User: The target is a PhoU domain-containing protein from Gemmatimonadota.

Target sequence: MVDLLATLQPMARDPRLLLEMARQARGMLSGALDAFVRGDGALGRDICRRDDSVDALNRSVFRILLTHMMENPHIIGAAMELFLVSRNLERVADLATNIAEDVVFVVEGKTIKHHAEG

Starting nanobody, numbered sequentially: QVQLVESGGGSVQAGGSLRLSCAASGTIGGISVMGWFRQAPGKEREGVAALLLALGLTYYADSVKGRFTVSLDNAKNTVYLQMNSLKPEDTALYYCAARIRRSRSNKNPDELDYWGQGTQVTVSA

Computed backbone of the complex, before any changes:
């Protein structure tokens, strides 16, 4: 596998946003599965709330990569690969959210309202 | 839109068995959960058994494990609840329910849940 981050080293000196997205997406998936095993609706609700954070990180990654591409157009191809990684991490978080919603539904008979007090 | 029709409720003595059926119709392709809930008088509705279709997993409440079995007949789009070793505390109104997977095009929670009308199960001592 090509070490894409090493290739972009001058631009990728601070990859913390992608690493944070990966950490959050992995934690959400692990948490959703744990909520199912334990029958824990409260944990399922917590996982759903975390999805907004991953969405926000994805938007931040896009803005930062765009800025670097404008400063150095030679890296556009590599920067787009990093954005695709960010989008795939967002998809993992979406999957975790759907699992968590299924858990809340089977345990409590309720569908989580994402913009309500709920 | 999904429509759910339950059948198979009734009265039985403790230790007996019943099988509930729930036929699903309409736009059923997006269903992520199908299962059974129950509500006894004066109590909150609780989950009994469900199929989590995306994961291929089955949920059972602790109170029914080993006695109840949920299953699906894909050809008939019908979910069943086999209830064995019934106890008086199983007496309740049993509902079939389905959840549609949330997507970018459908985030309205009122459009994700579908419920049947309920079928009464009464278990006498």
């Amino acid at each position: 596998m090509v070490d894409l981050l090493a290739t972009l080293q001058p631009m990728a000196r601070d990859p913390r946003l992608l690493l944070e997205m990966a950490r959050q997406a992995r934690g959400m998936l692990s948490g959703a599965l744990d909520a199912f095993v334990r029958g824990d609706g409260a944990l399922g609700r917590d996982i759903c709330r975390r999805d907004d954070s991953v969405d926000a990180l994805n938007r931040s990654v896009f803005r930062i990569l765009l800025t670097h591409m404008m400063e150095n157009p030679h890296i556009i191809g590599a920067a787009m690969e990093l954005f695709l990684v960010s989008r795939n991490l967002e998809r993992v978080a979406d999957l975790a959210t759907n699992i968590a919603e299924d858990v809340v539904f089977v345990v409590e008979g309720k569908t989580i309202k994402h913009h309500a007090e709920g | 839109q999904v429509q759910l029709v339950e059948s198979g409720g009734g009265s039985v003595q403790a230790g007996g068995s019943l099988r509930l059926s729930c036929a699903a119709s309409g736009t059923i392709g997006g269903i992520s959960v199908m299962g059974w809930f129950r509500q006894a008088p004066g109590k909150e509705r609780e989950g009994v058994a469900a199929l989590l279709l995306a994961l291929g997993l089955t949920y059972y409440a602790d109170s029914v494990k080993g006695r109840f079995t949920v299953s699906l007949d894909n050809a008939k789009n019908t979910v069943y609840l086999q209830m064995n070793s019934l106890k008086p505390e199983d007496t309740a109104l049993y509902y079939c329910a389905a959840r549609i997977r949330r997507s970018r095009s459908n985030k309205n929670p009122d459009e994700l849940d579908y419920w049947g009308q309920g079928t009464q199960v009464t278990v006498s001592a």

Model: All structures and binding changes discussed here come from prediction, not measurement.

User: The first candidate makes L55M and T58L in the binder's CDR2. L55 rests against target I99, and T58 grazes target F36. What happens?

Model: Predicted affinity is about the same, so the starting design stays. M55 still meets I99, and L58 remains at the fringe of F36. Methionine probably offers much the same nonpolar surface as leucine.

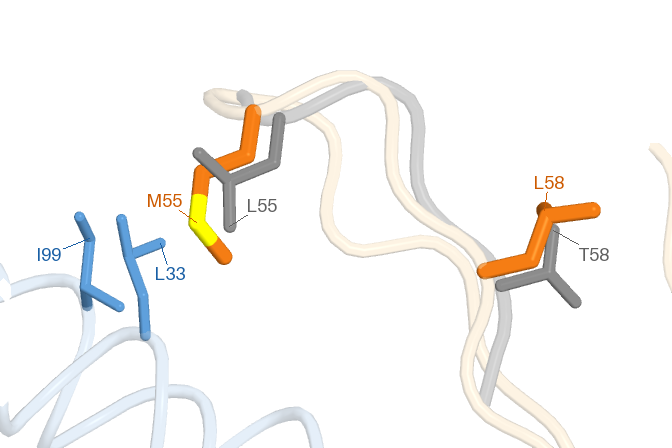
L55M and T58L near target L33 and I99, with old side chains gray, new ones orange and target residues blue. Each close-up shows one of several predicted models, with close polar atoms joined by dashes; only those that persist from model to model count as bonds in the text.

User: Next come I28L, V33L and R101P. Binder I28 has no stable contact, V33 in CDR1 lies against target D102, F105 and V106, and R101 in CDR3 touches target N98.

Model: This candidate is predicted to bind better and becomes the best design so far. Binder L33 keeps valine's partners and adds target F36, P101 still touches N98, and L28 stays clear. Longer leucine may fill the hydrophobic patch more fully and proline may stiffen the loop, but their contributions cannot be separated.

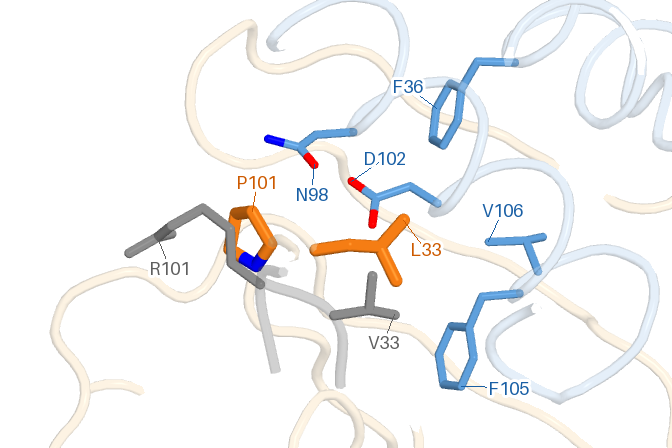
V33L and R101P with target F36, N98, D102, F105 and V106.

User: What about L57I with S103T? Binder L57 now covers target L33, F36 and V37, while S103 has no lasting partner.

Model: Predicted binding hardly moves, and neither mutation is kept. I57 retains only F36, T103 stays unengaged, and binder R102 gains a backbone hydrogen bond to target N98. Leucine's extra reach seems dispensable.

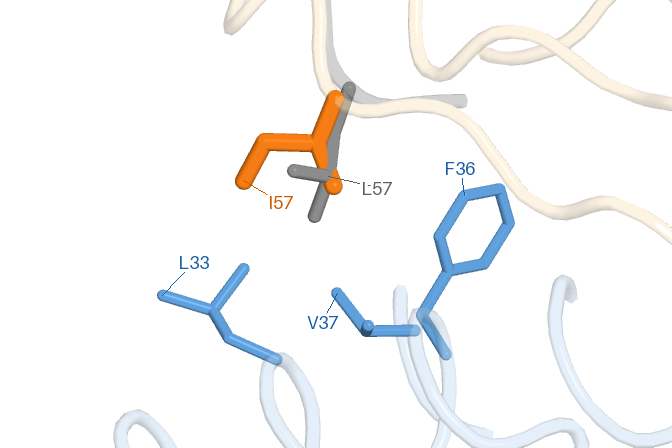
L57I with target L33, F36 and V37.

User: And L57M, A97D and R99K? Binder L57 sits on that same patch, and A97 touches target F105. R99 also contacts F105, forms salt bridges with target E101 and D102, and hydrogen-bonds to T111.

Model: Together they are predicted to weaken binding, so they are dropped. M57 loses V37, and K99 touches D102 and F105 without the salt bridges or hydrogen bond. D97 puts a charge against the F105 ring, which may be costly, though no mutation is isolated.

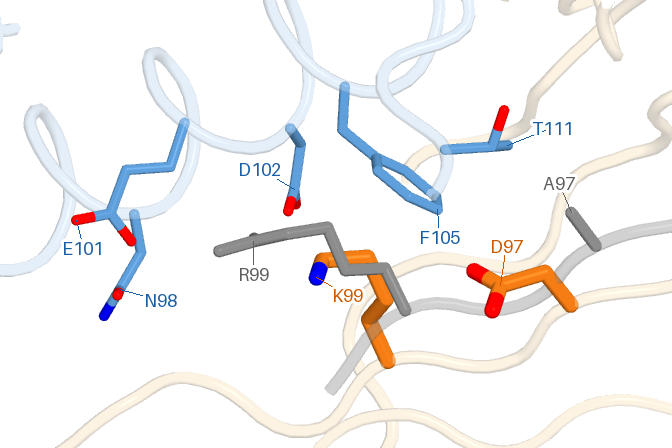
R99K and A97D with target E101, D102, F105 and T111.

User: How do L33M and D113N fare? Binder L33 contacts target F36, D102, F105 and V106, and D113 leans on F105.

Model: Predicted affinity is essentially level, and the best design so far stands. M33 gives up V106, while N113 keeps F105 and hydrogen-bonds to target T111. Small gains and losses may cancel.

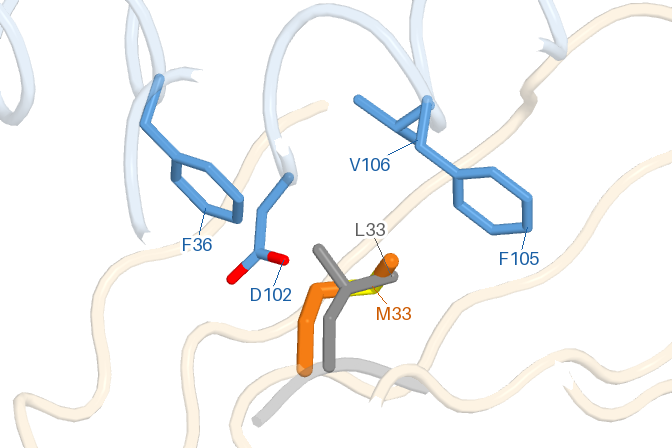
L33M with target F36, D102, F105 and V106.

User: Now L52E and L112P. Binder L52 in CDR2 meets target F36, I99 and D102, and L112 in CDR3 touches target T111.

Model: No real change in binding is predicted, so both are set aside. E52 still lies against F36 and I99 but brings a negative charge near D102, and P112 loses T111. Binder L55 picks up target L95 and I99, perhaps compensating.

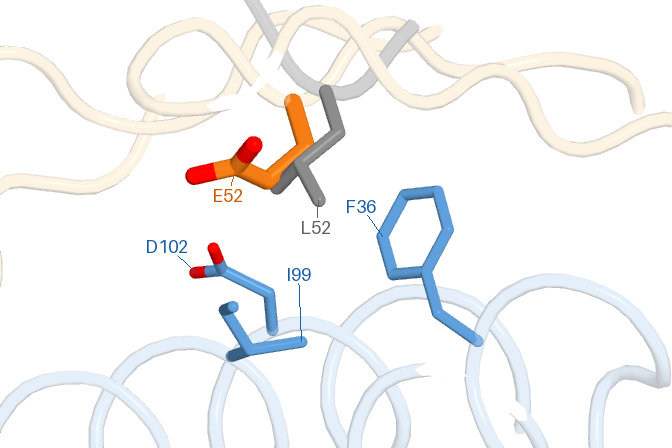
L52E with target F36, I99 and D102.

User: What do S32Q and L33F do in CDR1? Binder S32 hydrogen-bonds to target D102, and L33 sits among target F36, D102, F105 and V106.

Model: The pair is predicted to boost binding, making this the best design so far. Q32 keeps the D102 bond and also reaches the backbone of target N98. F33 holds leucine's partners, while binder R99 loses its links to E101 and T111. Glutamine's length and an aromatic ring beside the target's phenylalanines are both plausible explanations.

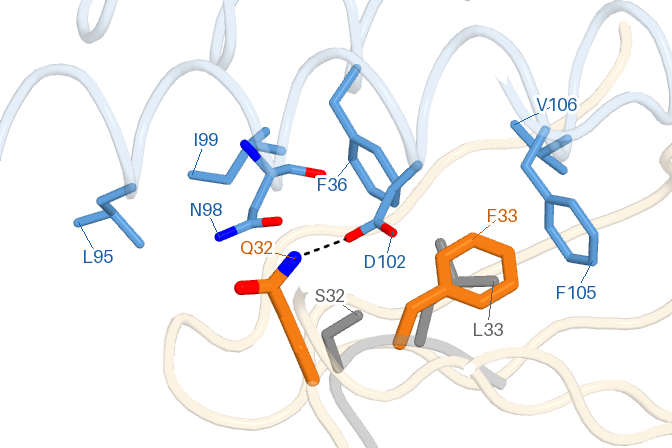
L33F and S32Q with target F36, N98, D102, F105 and V106.

User: Then there are L57N and R102K. Binder L57 covers target L33, F36 and V37. R102 has a salt bridge with target E101 and a backbone hydrogen bond to N98.

Model: The candidate is predicted to bind about as well and is not adopted. K102 preserves both interactions, suggesting either positive side chain serves. N57 keeps only F36, again apparently at little cost.

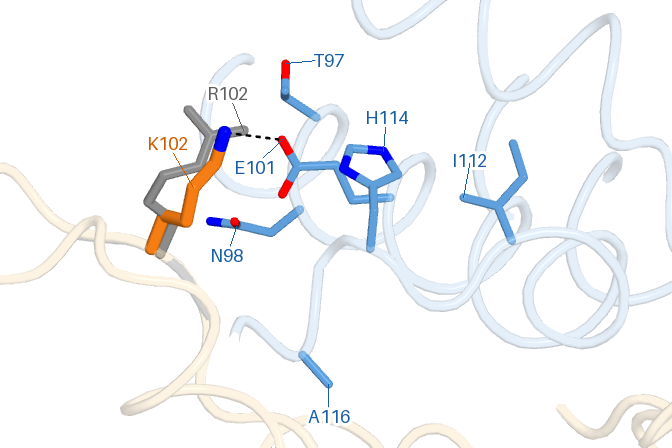
R102K with target N98 and E101.

User: What of T58L with R99I? Binder T58 skims target F36 and V37, while R99 pairs with the charge of target D102 and rests on F105.

Model: Predicted affinity is lower, and the mutations are discarded. L58 stays peripheral, and I99 in the binder keeps F105 but cannot form the salt bridge. The pose shifts, and binder Q32 and P101 lose hold of target N98. Since T58L appeared harmless earlier, the missing positive charge is the likelier cause.

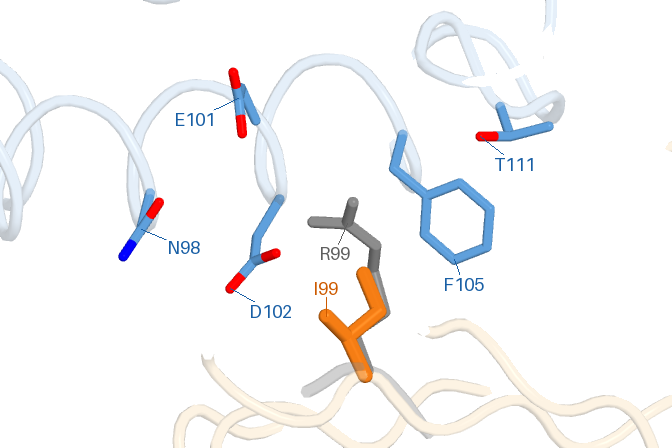
R99I with target E101, D102 and F105.

User: Consider L52G and P101F. Binder L52 contacts target F36, I99 and D102, and P101 touches target N98.

Model: Binding is predicted to stay much the same, so nothing carries forward. G52 only brushes F36, but binder L55 and L57 take up target L33 and I99, respectively. F101 spans target D94 and N98. These additions may offset the lost leucine.

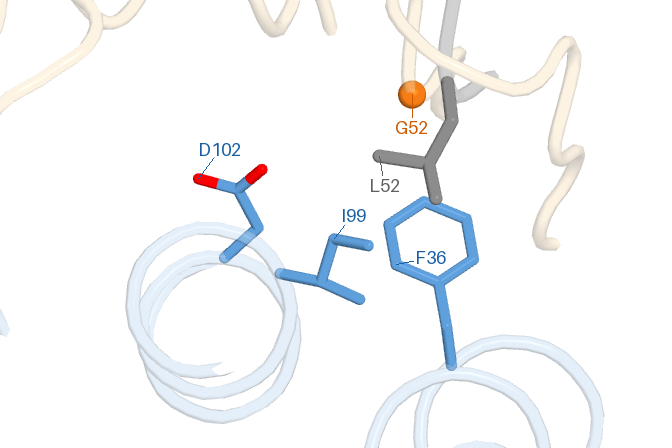
L52G with target F36, I99 and D102.

User: How about R99K with N108D? Binder R99 has its salt bridge to target D102 and its F105 contact, and N108 has no consistent partner.

Model: Predicted affinity is comparable, leaving the best design so far in place. K99 touches D102 and F105 without a salt bridge, and D108 stays free. A nearby positive charge may suffice. That casts suspicion on A97D in the earlier lysine candidate, although the surrounding sequence differs.

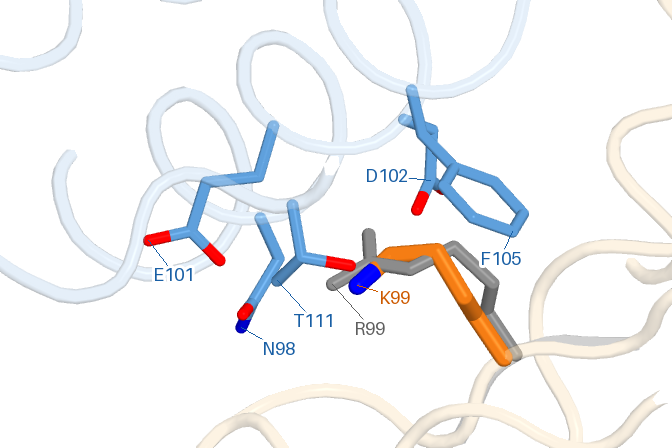
R99K with target E101, D102 and F105.

User: Next are F33P, Y59L and P109Y. Binder F33 contacts target F36, D102, F105 and V106. Y59 in CDR2 spans target F36, G39, V106 and V107, and P109 touches T111.

Model: This candidate is predicted to bind far worse and is rejected. No reliable binding arrangement emerges, so new contacts cannot be described. Removing both aromatic rings from the patch around target F36 and V106 is a plausible cause, and proline may also distort CDR1.

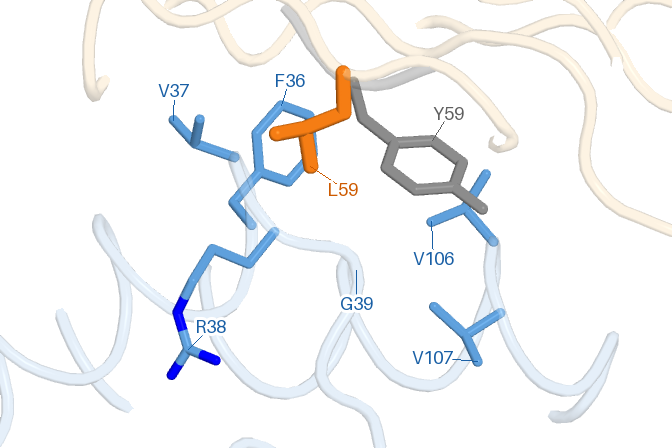
Y59L laid onto the earlier design's pose, with target F36, G39, V106 and V107.

User: And L52Y, T58W and Y59W? Binder L52 meets target F36, I99 and D102, T58 skims F36 and V37, and Y59 spans F36, G39, V106 and V107.

Model: They are predicted to diminish binding sharply, and none is retained. Y52 hydrogen-bonds to D102 but leaves F36, W58 stays marginal, and W59 loses G39 and V107. Binder Q32 also loses its hydrogen bonds to N98 and D102. The combined bulk may crowd CDR2 and disturb neighbouring CDR1.

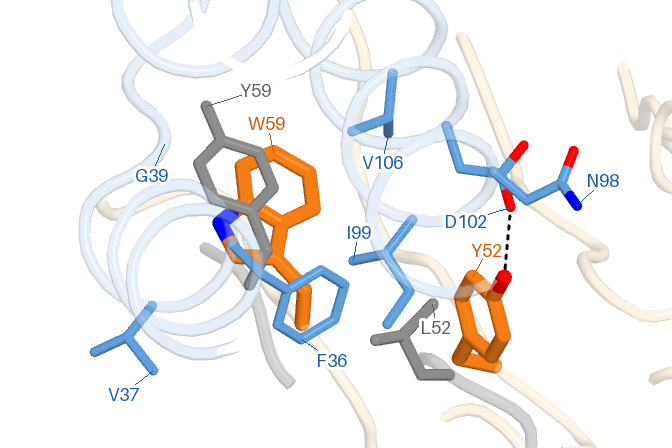
Y59W and L52Y with target F36, G39, I99, D102 and V106.

User: What happens with L55D, R99T and R102D? Binder L55 grazes target L33 and I99. R99 touches target F105, and R99 and R102 form salt bridges with target D102 and E101, respectively.

Model: Predicted affinity is much lower, so these are dropped too. The nanobody takes a different pose, with D55 on target F62, T99 on target M80 and D102 of the binder unengaged. Losing positive charges while adding negative ones probably makes the original acidic site unfavorable.

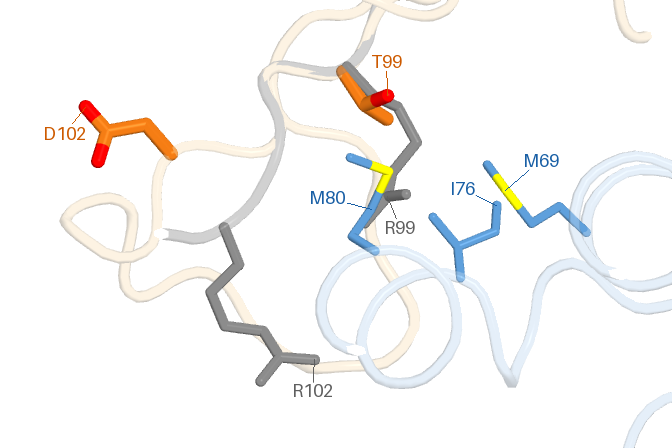
R99T and R102D, with the old binder laid onto the new pose, near target M69, I76 and M80.

User: What about L55K, R104F and P109S? Binder L55 grazes target L33 and I99, R104 forms a salt bridge with target E90, and P109 touches target T111.

Model: The prediction shows little change in binding, and the best design so far remains. K55 brushes target L33, while F104 and S109 have no stable partners. Binder R99 regains its E101 salt bridge, so the E90 pairing appears expendable or compensated.

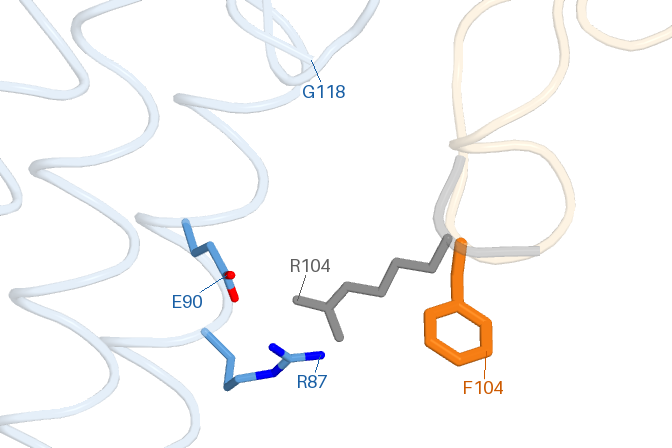
R104F with target R87, E90 and G118.

User: How do A50T, L51T and R99Y fare? Binder A50 lightly touches target F36 and V106, L51 brushes F36, and R99 engages target D102 and F105.

Model: They are predicted to weaken binding greatly and are not kept. The model finds no dependable placement, leaving no contacts to explain the result. Losing the charge at binder position 99 fits earlier candidates, but the CDR2 mutations could contribute.

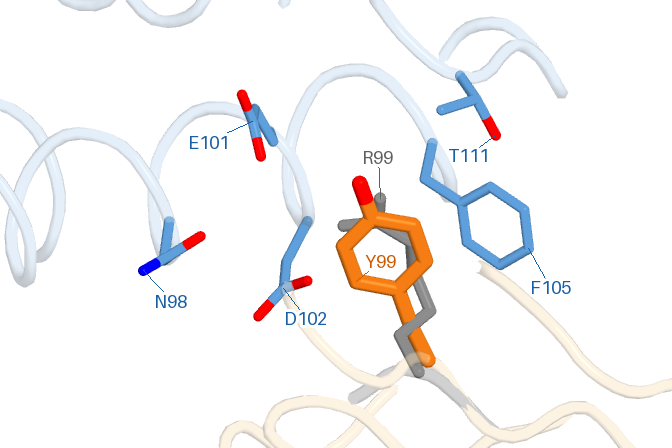
R99Y laid onto the earlier design's pose, with target E101, D102 and F105.

User: Which design comes out best, and what does this target want?

Model: The best carries I28L, S32Q, V33F and R101P relative to the start. It is predicted to bind better, with moderate confidence in the modelled interface.

Final sequence: QVQLVESGGGSVQAGGSLRLSCAASGTLGGIQFMGWFRQAPGKEREGVAALLLALGLTYYADSVKGRFTVSLDNAKNTVYLQMNSLKPEDTALYYCAARIPRSRSNKNPDELDYWGQGTQVTVSA

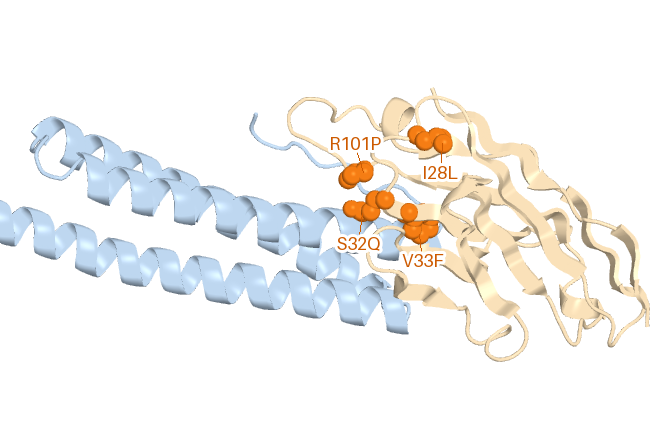
The final complex, with the target pale blue, the binder pale orange and side chains that differ from the start as orange spheres.

The predictions favor covering the target's hydrophobic F36, F105 and V106 with a large nonpolar residue at binder position 33, best seen with phenylalanine, alongside Y59. Binder F37, A97 and W115 also rest on F105. Glutamine at binder position 32 suits target D102 and the N98 backbone, and arginine or lysine at binder positions 99 and 102 suits the acidic E101 and D102.

Binder positions 55, 57 and 104 appear more forgiving. The predictions argue against removing the positive charge at 99, placing an acid at 97, replacing F33 and Y59 together, or crowding CDR2 with large rings, though each warning comes from mutations made in combination.